Substitutions in an antibody Fv against ribosomal protein L23

The starting design is an antibody Fv modelled against the 50S ribosomal protein L23 of Ignisphaera. Every structure and binding effect described here is computed, and none is measured.

Target sequence: MNNEESRIVDKNKTVISFVTTEKAYLLAEKYNYIVIKTYRSVNKKQIKEFIEKSYNVKVVKVNTLIDRDGYKKAYVKLAPEYRALDIMERTSR

Starting design: VH: QVQLVQSGAEVKKPGASVKVSCKASGYSITYWSMNWMRQAPGQGLEWMGWIAGYDGSAKYADKFQGRVTFTLDTSISTAYMELSRLRSDDTAVYYCARAREGAMAFAYWGQGTLVTVSS VL: DVVMTQSPLSLPVTLGQPASISCRSSQSLDSYFLLNRFHWYLQKPGQSPQLLIYKVSDRASGVPDRFSGSGSGTDFTLKISRVEAEDVGVYYCMQAFMNSPTFGQGTKLEIK

Co-folded model of the target and the binder:
Amino acid sequence: MNNEESRIVDKNKTVISFVTTEKAYLLAEKYNYIVIKTYRSVNKKQIKEFIEKSYNVKVVKVNTLIDRDGYKKAYVKLAPEYRALDIMERTSR
Amino acid sequence: QVQLVQSGAEVKKPGASVKVSCKASGYSITYWSMNWMRQAPGQGLEWMGWIAGYDGSAKYADKFQGRVTFTLDTSISTAYMELSRLRSDDTAVYYCARAREGAMAFAYWGQGTLVTVSS
Amino acid sequence: DVVMTQSPLSLPVTLGQPASISCRSSQSLDSYFLLNRFHWYLQKPGQSPQLLIYKVSDRASGVPDRFSGSGSGTDFTLKISRVEAEDVGVYYCMQAFMNSPTFGQGTKLEIK
């Protein structure tokens, strides 16, 4: 496992983990997205609020899909004043 | 080229309100936050808050909560700051500013608007 | 609520000599080490502030390499290796931790 499922403790169970694959890092670098794994019941607003509060950033939009493993994958675009890579580097350590 | 051009100086009496405009060019205000600062004569810089163009949300510094309102008119690429119930200690130069990409560091500033509050 | 304290508040310097300005925060800024939100601004006489150094040590566009920034935790320093006449003005440190920026009180640099 190449750090794909870095753990983040979320007592409200909004986010299970950050996706840290090579493709996720490219999305962060090129498009300012972070990619997270969440439960299917967690909606886009909850994801936005959690990320904004946890990392002191602003979120422009959230796109979601249901992955093969039955969990929700969320693509979270940060406002241009913030760098997705800064968050990704924090969660991968 | 990012530019922020503010409205002209104003003289107000205590108890009045003032509305300062900040016209942005060279970028889309709908994708960024606009920050407001002020500087009383001979004093340092003080952050007043921001408004985010992409969701309309605003944050106000505690000192100004309840007296300041930020708005945007995206059709003319203009941000506004309105400060009510003016006091003499609100005399200051008011600035709008936008951060650079990748950091909350104010790389672009308006020229400043002097607001004088006197009886 | 983070208070930024600069020293000195007045800094007379001879042309060509080095200058150093300190800024101390009331809270450590290390807890978010990947999100460095500490910056320096210069306000020249009669002008708006301009960004000088961001993320502790990165020079803004057009800033000469005689300006350098350093620091961590609560202690931050701006250095000018050789002061020039155009460096006159008031220098402000700023933190943007928690999206509520606060500025230091300013350091006035002047040529003696």
């Amino acid at each position: 496992m190449n750090n794909e499922e870095s753990r983040i403790v979320d007592k409200n169970k909004t986010v299970i983990s950050f996706v840290t694959t090579e493709k996720a890092y490219l999305l962060a670098e090129k498009y300012n997205y972070i990619v997270i794994k969440t439960y299917r019941s967690v909606n886009k607003k909850q994801i936005k609020e959690f990320i904004e509060k946890s990392y002191n950033v602003k979120v422009v939009k959230v796109n979601t899909l249901i992955d093969r493993d039955g969990y929700k994958k969320a693509y979270v675009k940060l406002a241009p004043e913030y760098r997705a890579l800064d968050i990704m580097e924090r969660t991968s350590r | 080229q990012v530019q922020l051009v503010q409205s002209g100086a104003e003289v107000k009496k205590p108890g009045a309100s003032v509305k300062v405009s900040c016209k942005a060019s060279g970028y889309s205000i709908t994708y960024w936050s606009m920050n407001w600062m002020r500087q009383a004569p001979g004093q340092g810089l003080e952050w007043m808050g921001w408004i985010a163009g992409y969701d309309g949300s605003a944050k106000y510094a505690d000192k100004f909560q309840g007296r300041v309102t930020f708005t945007l008119d995206t059709s003319i690429s203009t941000a506004y700051m309105e400060l009510s119930r003016l006091r003499s200690d609100d005399t200051a130069v008011y600035y709008c500013a936008r951060a650079r990409e990748g950091a909350m560091a104010f790389a672009y500033w308006g020229q400043g608007t002097l607001v004088t509050v006197s009886s | 609520d983070v208070v930024m304290t600069q020293s000195p508040l007045s800094l007379p310097v001879t042309l060509g000599q080095p200058a150093s300005i300190s800024c101390r925060s009331s809270q450590s800024l290390d807890s978010y080490f990947l999100l460095n939100r500490f910056h320096w601004y210069l306000q020249k006489p009669g002008q708006s502030p301009q960004l000088l150094i961001y993320k502790v040590s990165d020079r803004a566009s057009g800033v000469p390499d005689r300006f350098s920034g350093s620091g961590s935790g609560t202690d931050f320093t701006l250095k000018i290796s050789r002061v020039e006449a155009e460096d006159v003005g008031v220098y402000y440190c700023m933190q943007a931790f928690m999206n509520s920026p606060t500025f230091g009180q300013g350091t006035k640099l002047e040529i003696k």

Residues are numbered sequentially along each chain, without an antibody numbering scheme. The heavy-chain CDR-H3 loop lies along a target loop: G102 and A103 form backbone-to-backbone hydrogen bonds with target P80 and E81, A99 rests against E81, and M104 against E81 and Y82. Heavy-chain W32 and S33 meet the same loop. Nearby, heavy-chain W50, Y54 and S57 gather around target K58, and heavy-chain D55 forms salt bridges with target K48 and K58.

Light-chain R37 and N99 engage target N56 and Y82. Light-chain Y32 lies against target R90, and light-chain K55 sits near the similarly charged target R83. Each mutant is compared with the parent sequence, meaning the best design up to that point.

1. Changing D to Y at heavy-chain position 55 and R to Y at light-chain position 37 is predicted to weaken binding greatly. Tyrosine cannot form the aspartate's salt bridges to target K48 and K58, and is a poor mimic of the flexible arginine that reaches the target N56 backbone. The mutant has no reliable modelled placement, and either loss could be responsible.

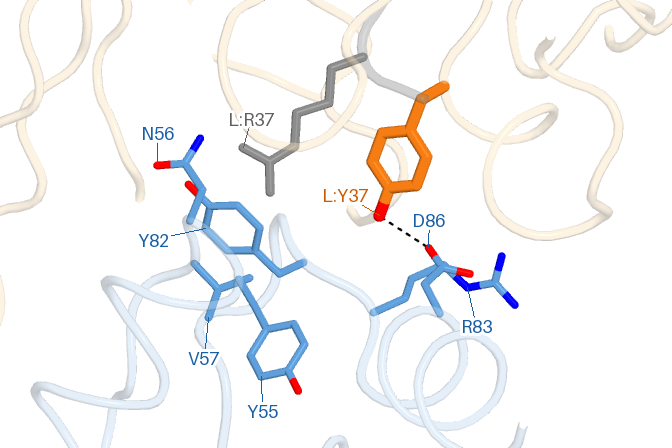
R to Y at light-chain position 37 is shown near target N56 and Y82, with the old side chain gray, the new one orange and target residues blue. Only one of the repeated predictions is pictured each time, with dashes for its possible hydrogen bonds; the text goes by what most predictions agree on, which may be fewer bonds.

2. By the model's reckoning, the mutant with D to L at heavy-chain position 55 and G to I at heavy-chain position 102 is a weaker binder than the parent sequence. Leucine removes the charge facing the target lysines, while branched isoleucine may restrict the backbone that bonds to target P80. How this mutant sits is uncertain, so both explanations are tentative.

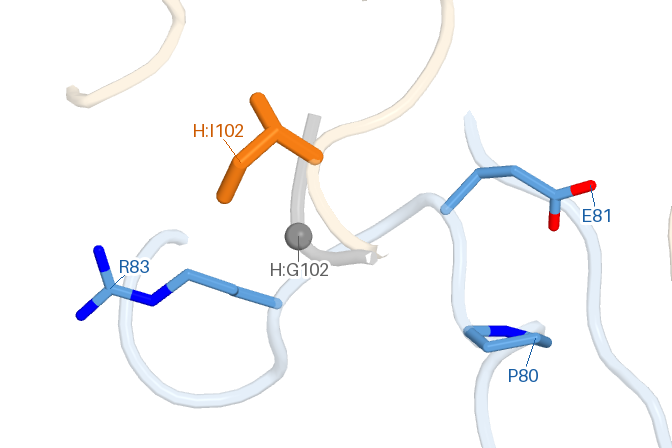
G to I at heavy-chain position 102 is laid onto the parent's pose beside target P80, E81 and R83.

3. With M to P at light-chain position 98, computed binding is far weaker than that of the parent sequence. The methionine only grazes target N56, so lost contact explains little, and no dependable pose emerges. Proline restricts the backbone and lacks an amide hydrogen, so it may distort CDR-L3, where neighbouring N99 bonds to the target.

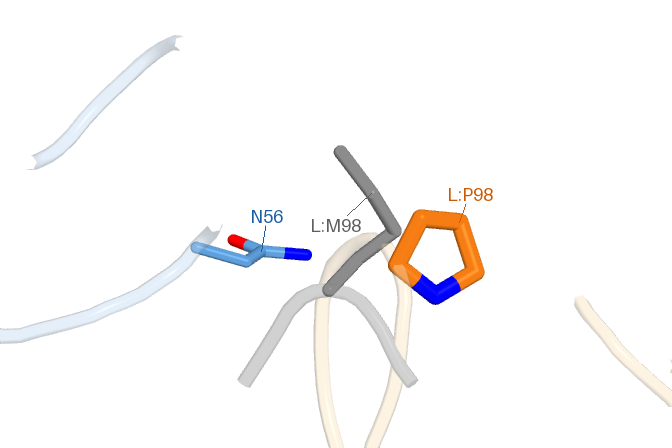
M to P at light-chain position 98 is overlaid on the parent's pose near target N56.

4. Substituting Y to K at heavy-chain position 54 sharply weakens predicted binding. The tyrosine lies against target K58, V60 and A79, whereas the lysine mutant cannot be placed with confidence. Plausibly, a flexible positive side chain covers this partly nonpolar patch poorly and is repelled by K58.

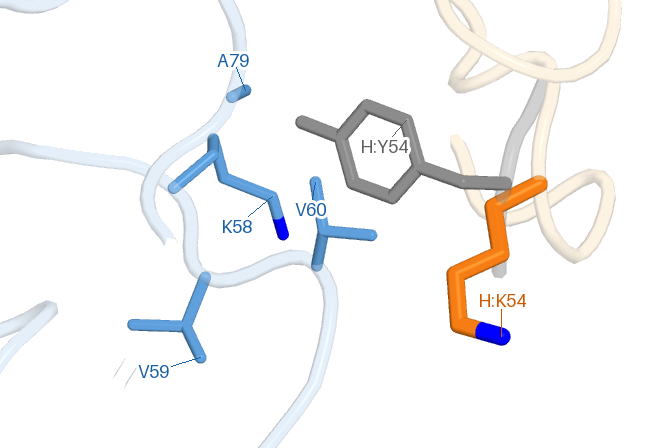
Y to K at heavy-chain position 54 is laid onto the parent's pose beside target K58, V60 and A79.

5. The model rates the mutant with M to P at heavy-chain position 104 a far stronger binder than the parent sequence. Proline keeps the contact with target Y82, although the contacts that target E81 made with this position and with heavy-chain W32 and S33 drop away. Since no new contact accounts for the gain, the ring may be holding CDR-H3 in a favorable shape. This mutant becomes the parent sequence.

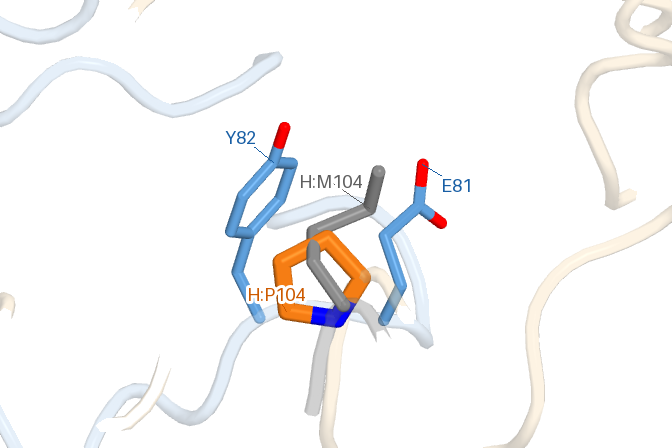
M to P at heavy-chain position 104 is shown with target E81 and Y82.

6. For A to G at heavy-chain position 103, modelled binding is far weaker than that of the parent sequence. Both residues make the same backbone hydrogen bond with target E81, so the contacts do not explain the drop. Glycine allows more backbone conformations, which may make the loop costlier to order on binding.

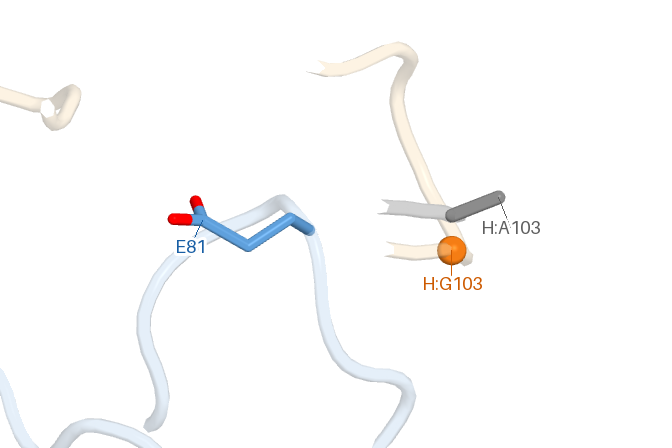
A to G at heavy-chain position 103 is shown beside target E81.

7. Changing S to D at light-chain position 31 and Y to I at light-chain position 32 strengthens predicted binding. In the current parent, neither original residue touches the target consistently. The new aspartate forms a salt bridge with target R90, while the isoleucine makes no lasting contact. The charge pair is a plausible cause, though this mutant does not separate the substitutions. Both are carried forward.

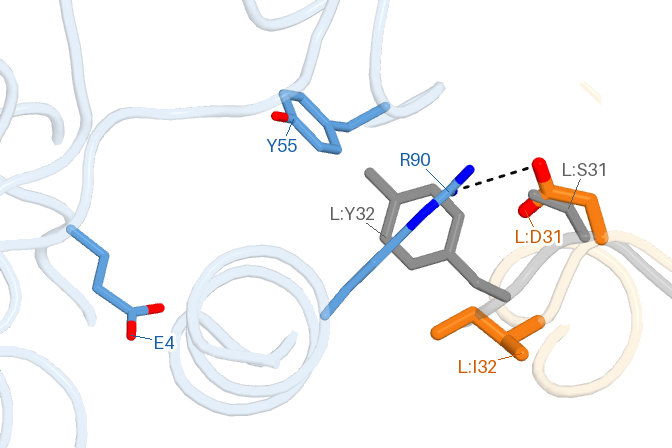
S to D at light-chain position 31 and Y to I at position 32 are shown with target E4, Y55 and R90.

8. By the model's estimate, the mutant with F to L at light-chain position 97 binds about as well as the parent sequence. Either side chain only brushes target N56, suggesting that the aromatic ring adds little to the interface. The parent keeps its phenylalanine.

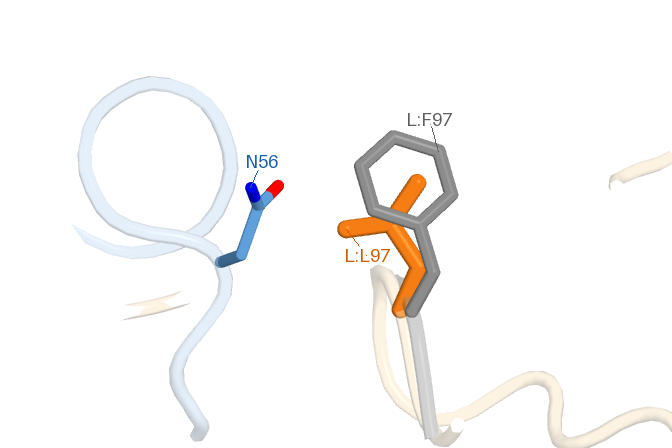
F to L at light-chain position 97 is shown near target N56.

9. With P to A at heavy-chain position 104, predicted binding is far weaker than that of the parent sequence. Alanine still touches target Y82 and adds a backbone hydrogen bond to E81. Heavy-chain W32 and S33 regain their E81 contacts and light-chain A96 bonds to target N56, while S33 loses a hydrogen bond to target K58. Added contacts can thus accompany a poorer outcome. Proline outperforms both methionine and alanine here, which points to its backbone constraint.

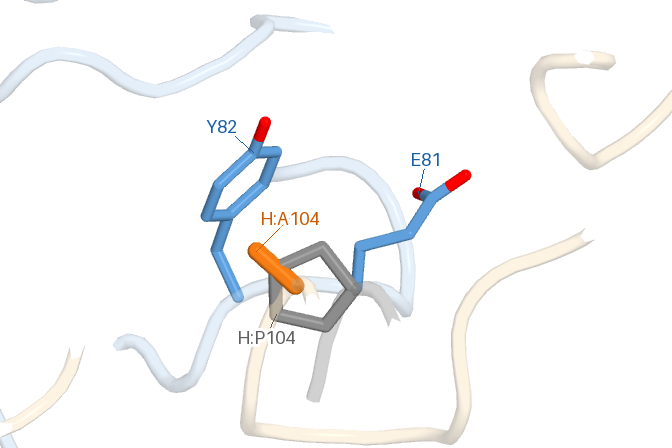
P to A at heavy-chain position 104 is shown with target E81 and Y82.

10. Combining A to R at heavy-chain position 99 with P to W at heavy-chain position 104 is expected to weaken binding severely. The compact originals fit against target E81 and Y82 respectively, and the mutant finds no trustworthy pose. Arginine could in principle pair with E81, but added bulk, loss of the proline or both probably outweigh any attraction.

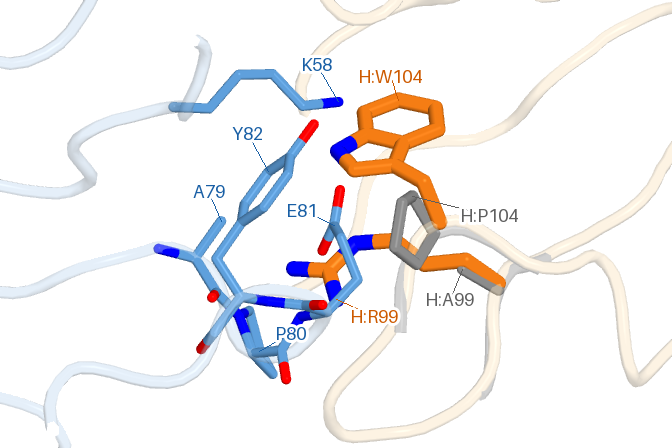
A to R at heavy-chain position 99 and P to W at position 104 are laid onto the parent's pose near target P80, E81 and Y82.

11. The model judges the mutant with R to N at heavy-chain position 100 and K to L at light-chain position 55 a weaker binder than the parent sequence. Position 100 stays at the fringe of target P80 and E81, and leucine removes a positive charge near target R83. That relief ought to help, so the contacts leave the result unexplained. One of the original residues may support the antibody's own loops.

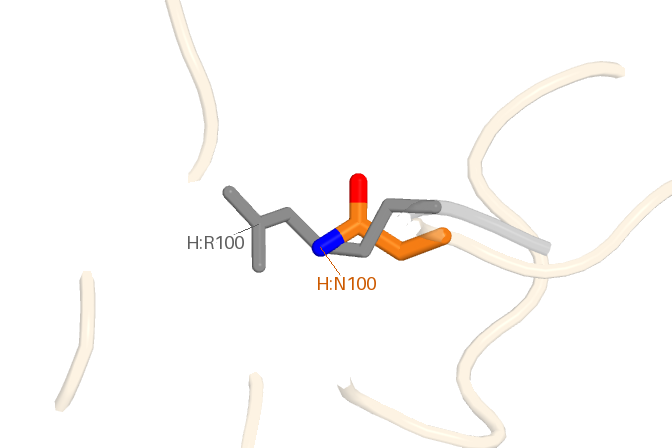
R to N at heavy-chain position 100 is shown, with no target residue close enough to draw.

12. For Y to F at heavy-chain position 54 with D to N at light-chain position 31, computed binding is far weaker than that of the parent sequence. The ring keeps target V60 but shifts from A79 toward K58 and V59, and heavy-chain S33 loses its bond to K58. Neutral asparagine gives up the salt bridge to target R90. Both substitutions look conservative, yet each alters contacts, and either could carry the cost.

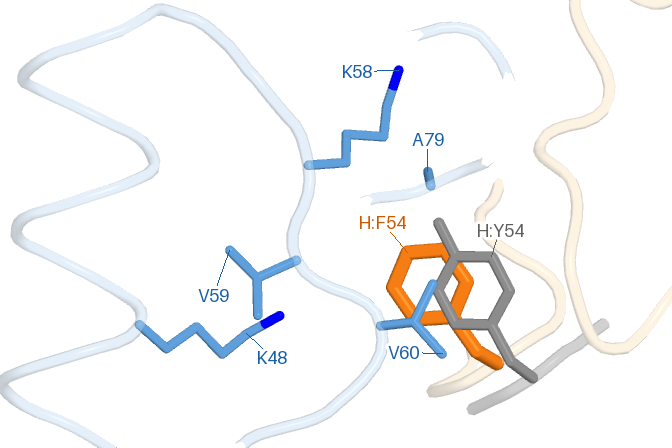
Y to F at heavy-chain position 54 is shown among target K58, V59, V60 and A79.

13. Changing Y to D at heavy-chain position 31 and F to L at light-chain position 33 is predicted to strengthen binding. Heavy-chain position 31 only skims target P80 before and after. The leucine retains phenylalanine's contacts with target Y55, D86 and R90 but no longer reaches I87. It may fit more easily, or the aspartate may suit this generally basic surface; the contacts do not settle which. Both substitutions enter the parent sequence.

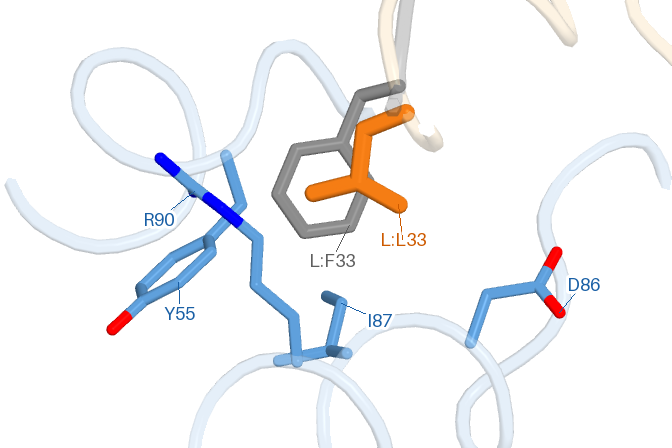
F to L at light-chain position 33 is shown with target Y55, D86, I87 and R90.

14. By the model's reckoning, the mutant with F to Y at light-chain position 97 is about as good a binder as the parent sequence. Contact with target N56 remains marginal, and neighbouring light-chain M98 loses its packing against N56 at no evident cost. The substitution is not kept.

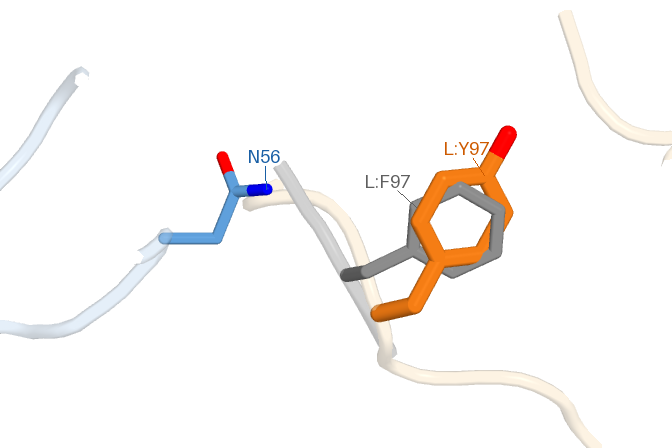
F to Y at light-chain position 97 is shown near target N56.

15. With A to V at heavy-chain position 99 and D to L at light-chain position 31, modelled binding is weaker than that of the parent sequence. Valine still meets target E81, but leucine cannot form the salt bridge to target R90, and light-chain M98 comes away from target N56. This again fits a useful charge at light-chain position 31, although crowding by valine may contribute.

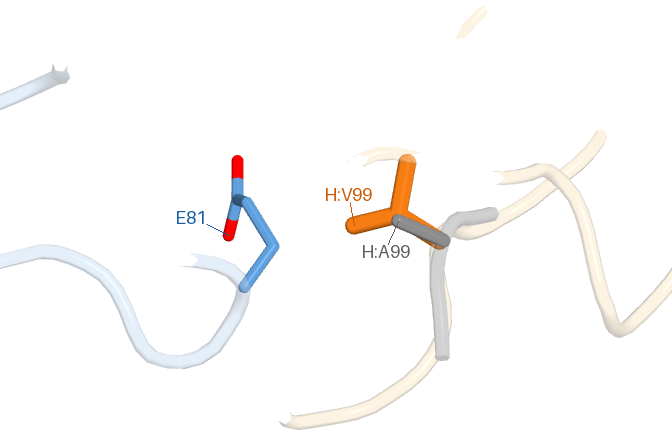
A to V at heavy-chain position 99 is shown beside target E81.

16. Substituting D to R at heavy-chain position 55 and R to S at light-chain position 37 weakens predicted binding. The new arginine pairs with target E52 and bonds to the V59 backbone, but puts a like charge beside K48 in place of a salt bridge. Serine still hydrogen-bonds to target N56 but lacks the old arginine's packing against Y82. Light-chain A96 gains a bond to N56, and light-chain M98 moves from N56 to target K53. The new interactions apparently fail to repay the losses.

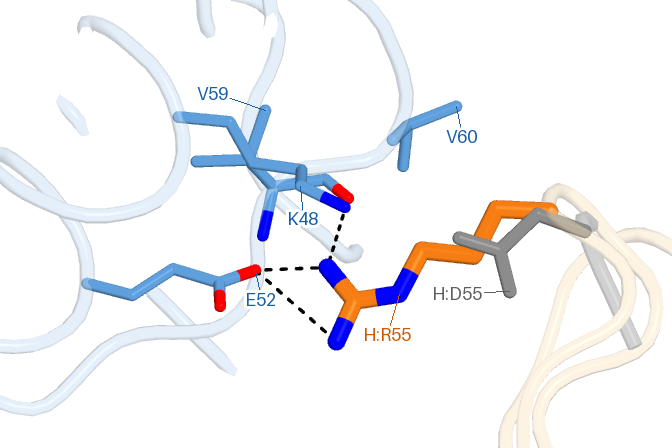
D to R at heavy-chain position 55 is shown with target K48, E52 and V59.

17. The model puts the mutant with L to S at light-chain position 35 roughly level with the parent sequence. Neither residue has a persistent contact with the target, which probably explains why so large a change in polarity is tolerated. The parent keeps its leucine.

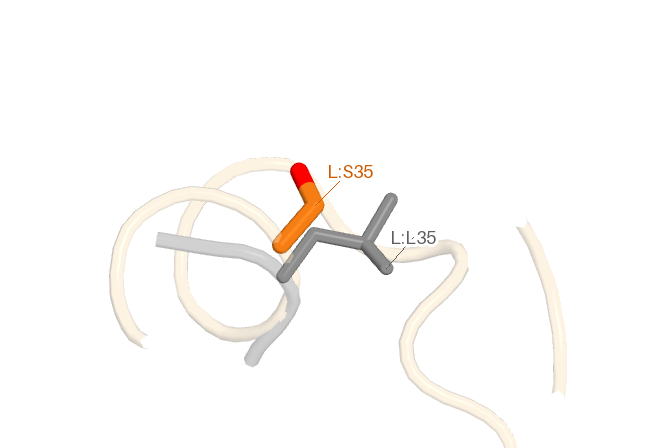
L to S at light-chain position 35 is shown, with no target residue near enough to draw.

18. For Y to L at heavy-chain position 54 with G to Y at heavy-chain position 102, predicted binding is far weaker than that of the parent sequence. Leucine touches target V60 but misses A79. The new tyrosine preserves the backbone bond to target P80 and adds packing against R83, while light-chain M98 loses target N56. Poorer coverage at position 54, strain from replacing glycine or both may be responsible.

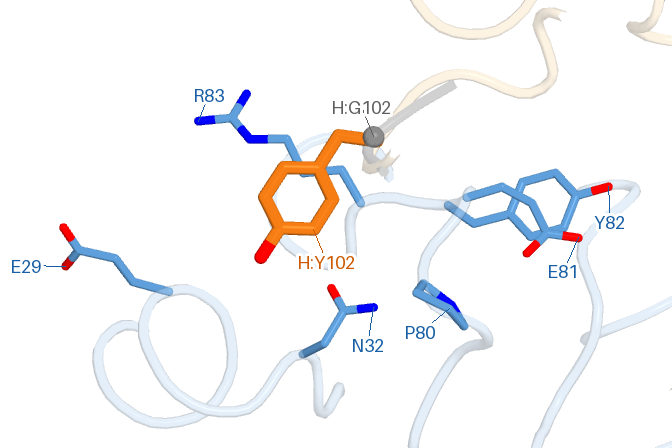
G to Y at heavy-chain position 102 is shown with target P80, E81, Y82 and R83.

The best design overall is mutant 13, which has a confidently modelled interface and is predicted to bind far more strongly than the starting design. Its heavy-chain substitutions are Y to D at position 31 and M to P at position 104. Its light-chain substitutions are S to D at position 31, Y to I at position 32 and F to L at position 33.

Final design: VH: QVQLVQSGAEVKKPGASVKVSCKASGYSITDWSMNWMRQAPGQGLEWMGWIAGYDGSAKYADKFQGRVTFTLDTSISTAYMELSRLRSDDTAVYYCARAREGAPAFAYWGQGTLVTVSS VL: DVVMTQSPLSLPVTLGQPASISCRSSQSLDDILLLNRFHWYLQKPGQSPQLLIYKVSDRASGVPDRFSGSGSGTDFTLKISRVEAEDVGVYYCMQAFMNSPTFGQGTKLEIK

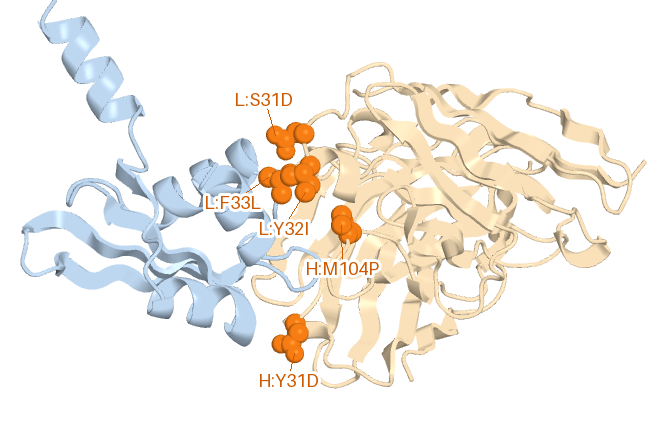
The whole final complex is shown with the target pale blue, the binder pale orange and the side chains that differ from the start as orange spheres.

The predictions favor a compact, conformationally restrained CDR-H3 against target P80, E81 and Y82. The clearest evidence is for heavy-chain P104 and A103, with paired substitutions also supporting small residues at heavy-chain positions 99 and 102. Tyrosine is preferred at heavy-chain position 54, over target V60 and A79.

Around this core, the favored designs place acids opposite target bases: heavy-chain D55 at K48 and light-chain D31 at R90. They also have light-chain R37 reaching target N56 and Y82, and nonpolar light-chain L33 against target Y55, D86 and R90. These preferences all rest on paired substitutions and are less certain. Light-chain positions 35 and 97 tolerate the replacements tried.

The predictions argue against bulky additions to CDR-H3, glycine at heavy-chain position 103, lysine at heavy-chain position 54, proline at light-chain position 98, and removal of the acids facing target K48 and R90.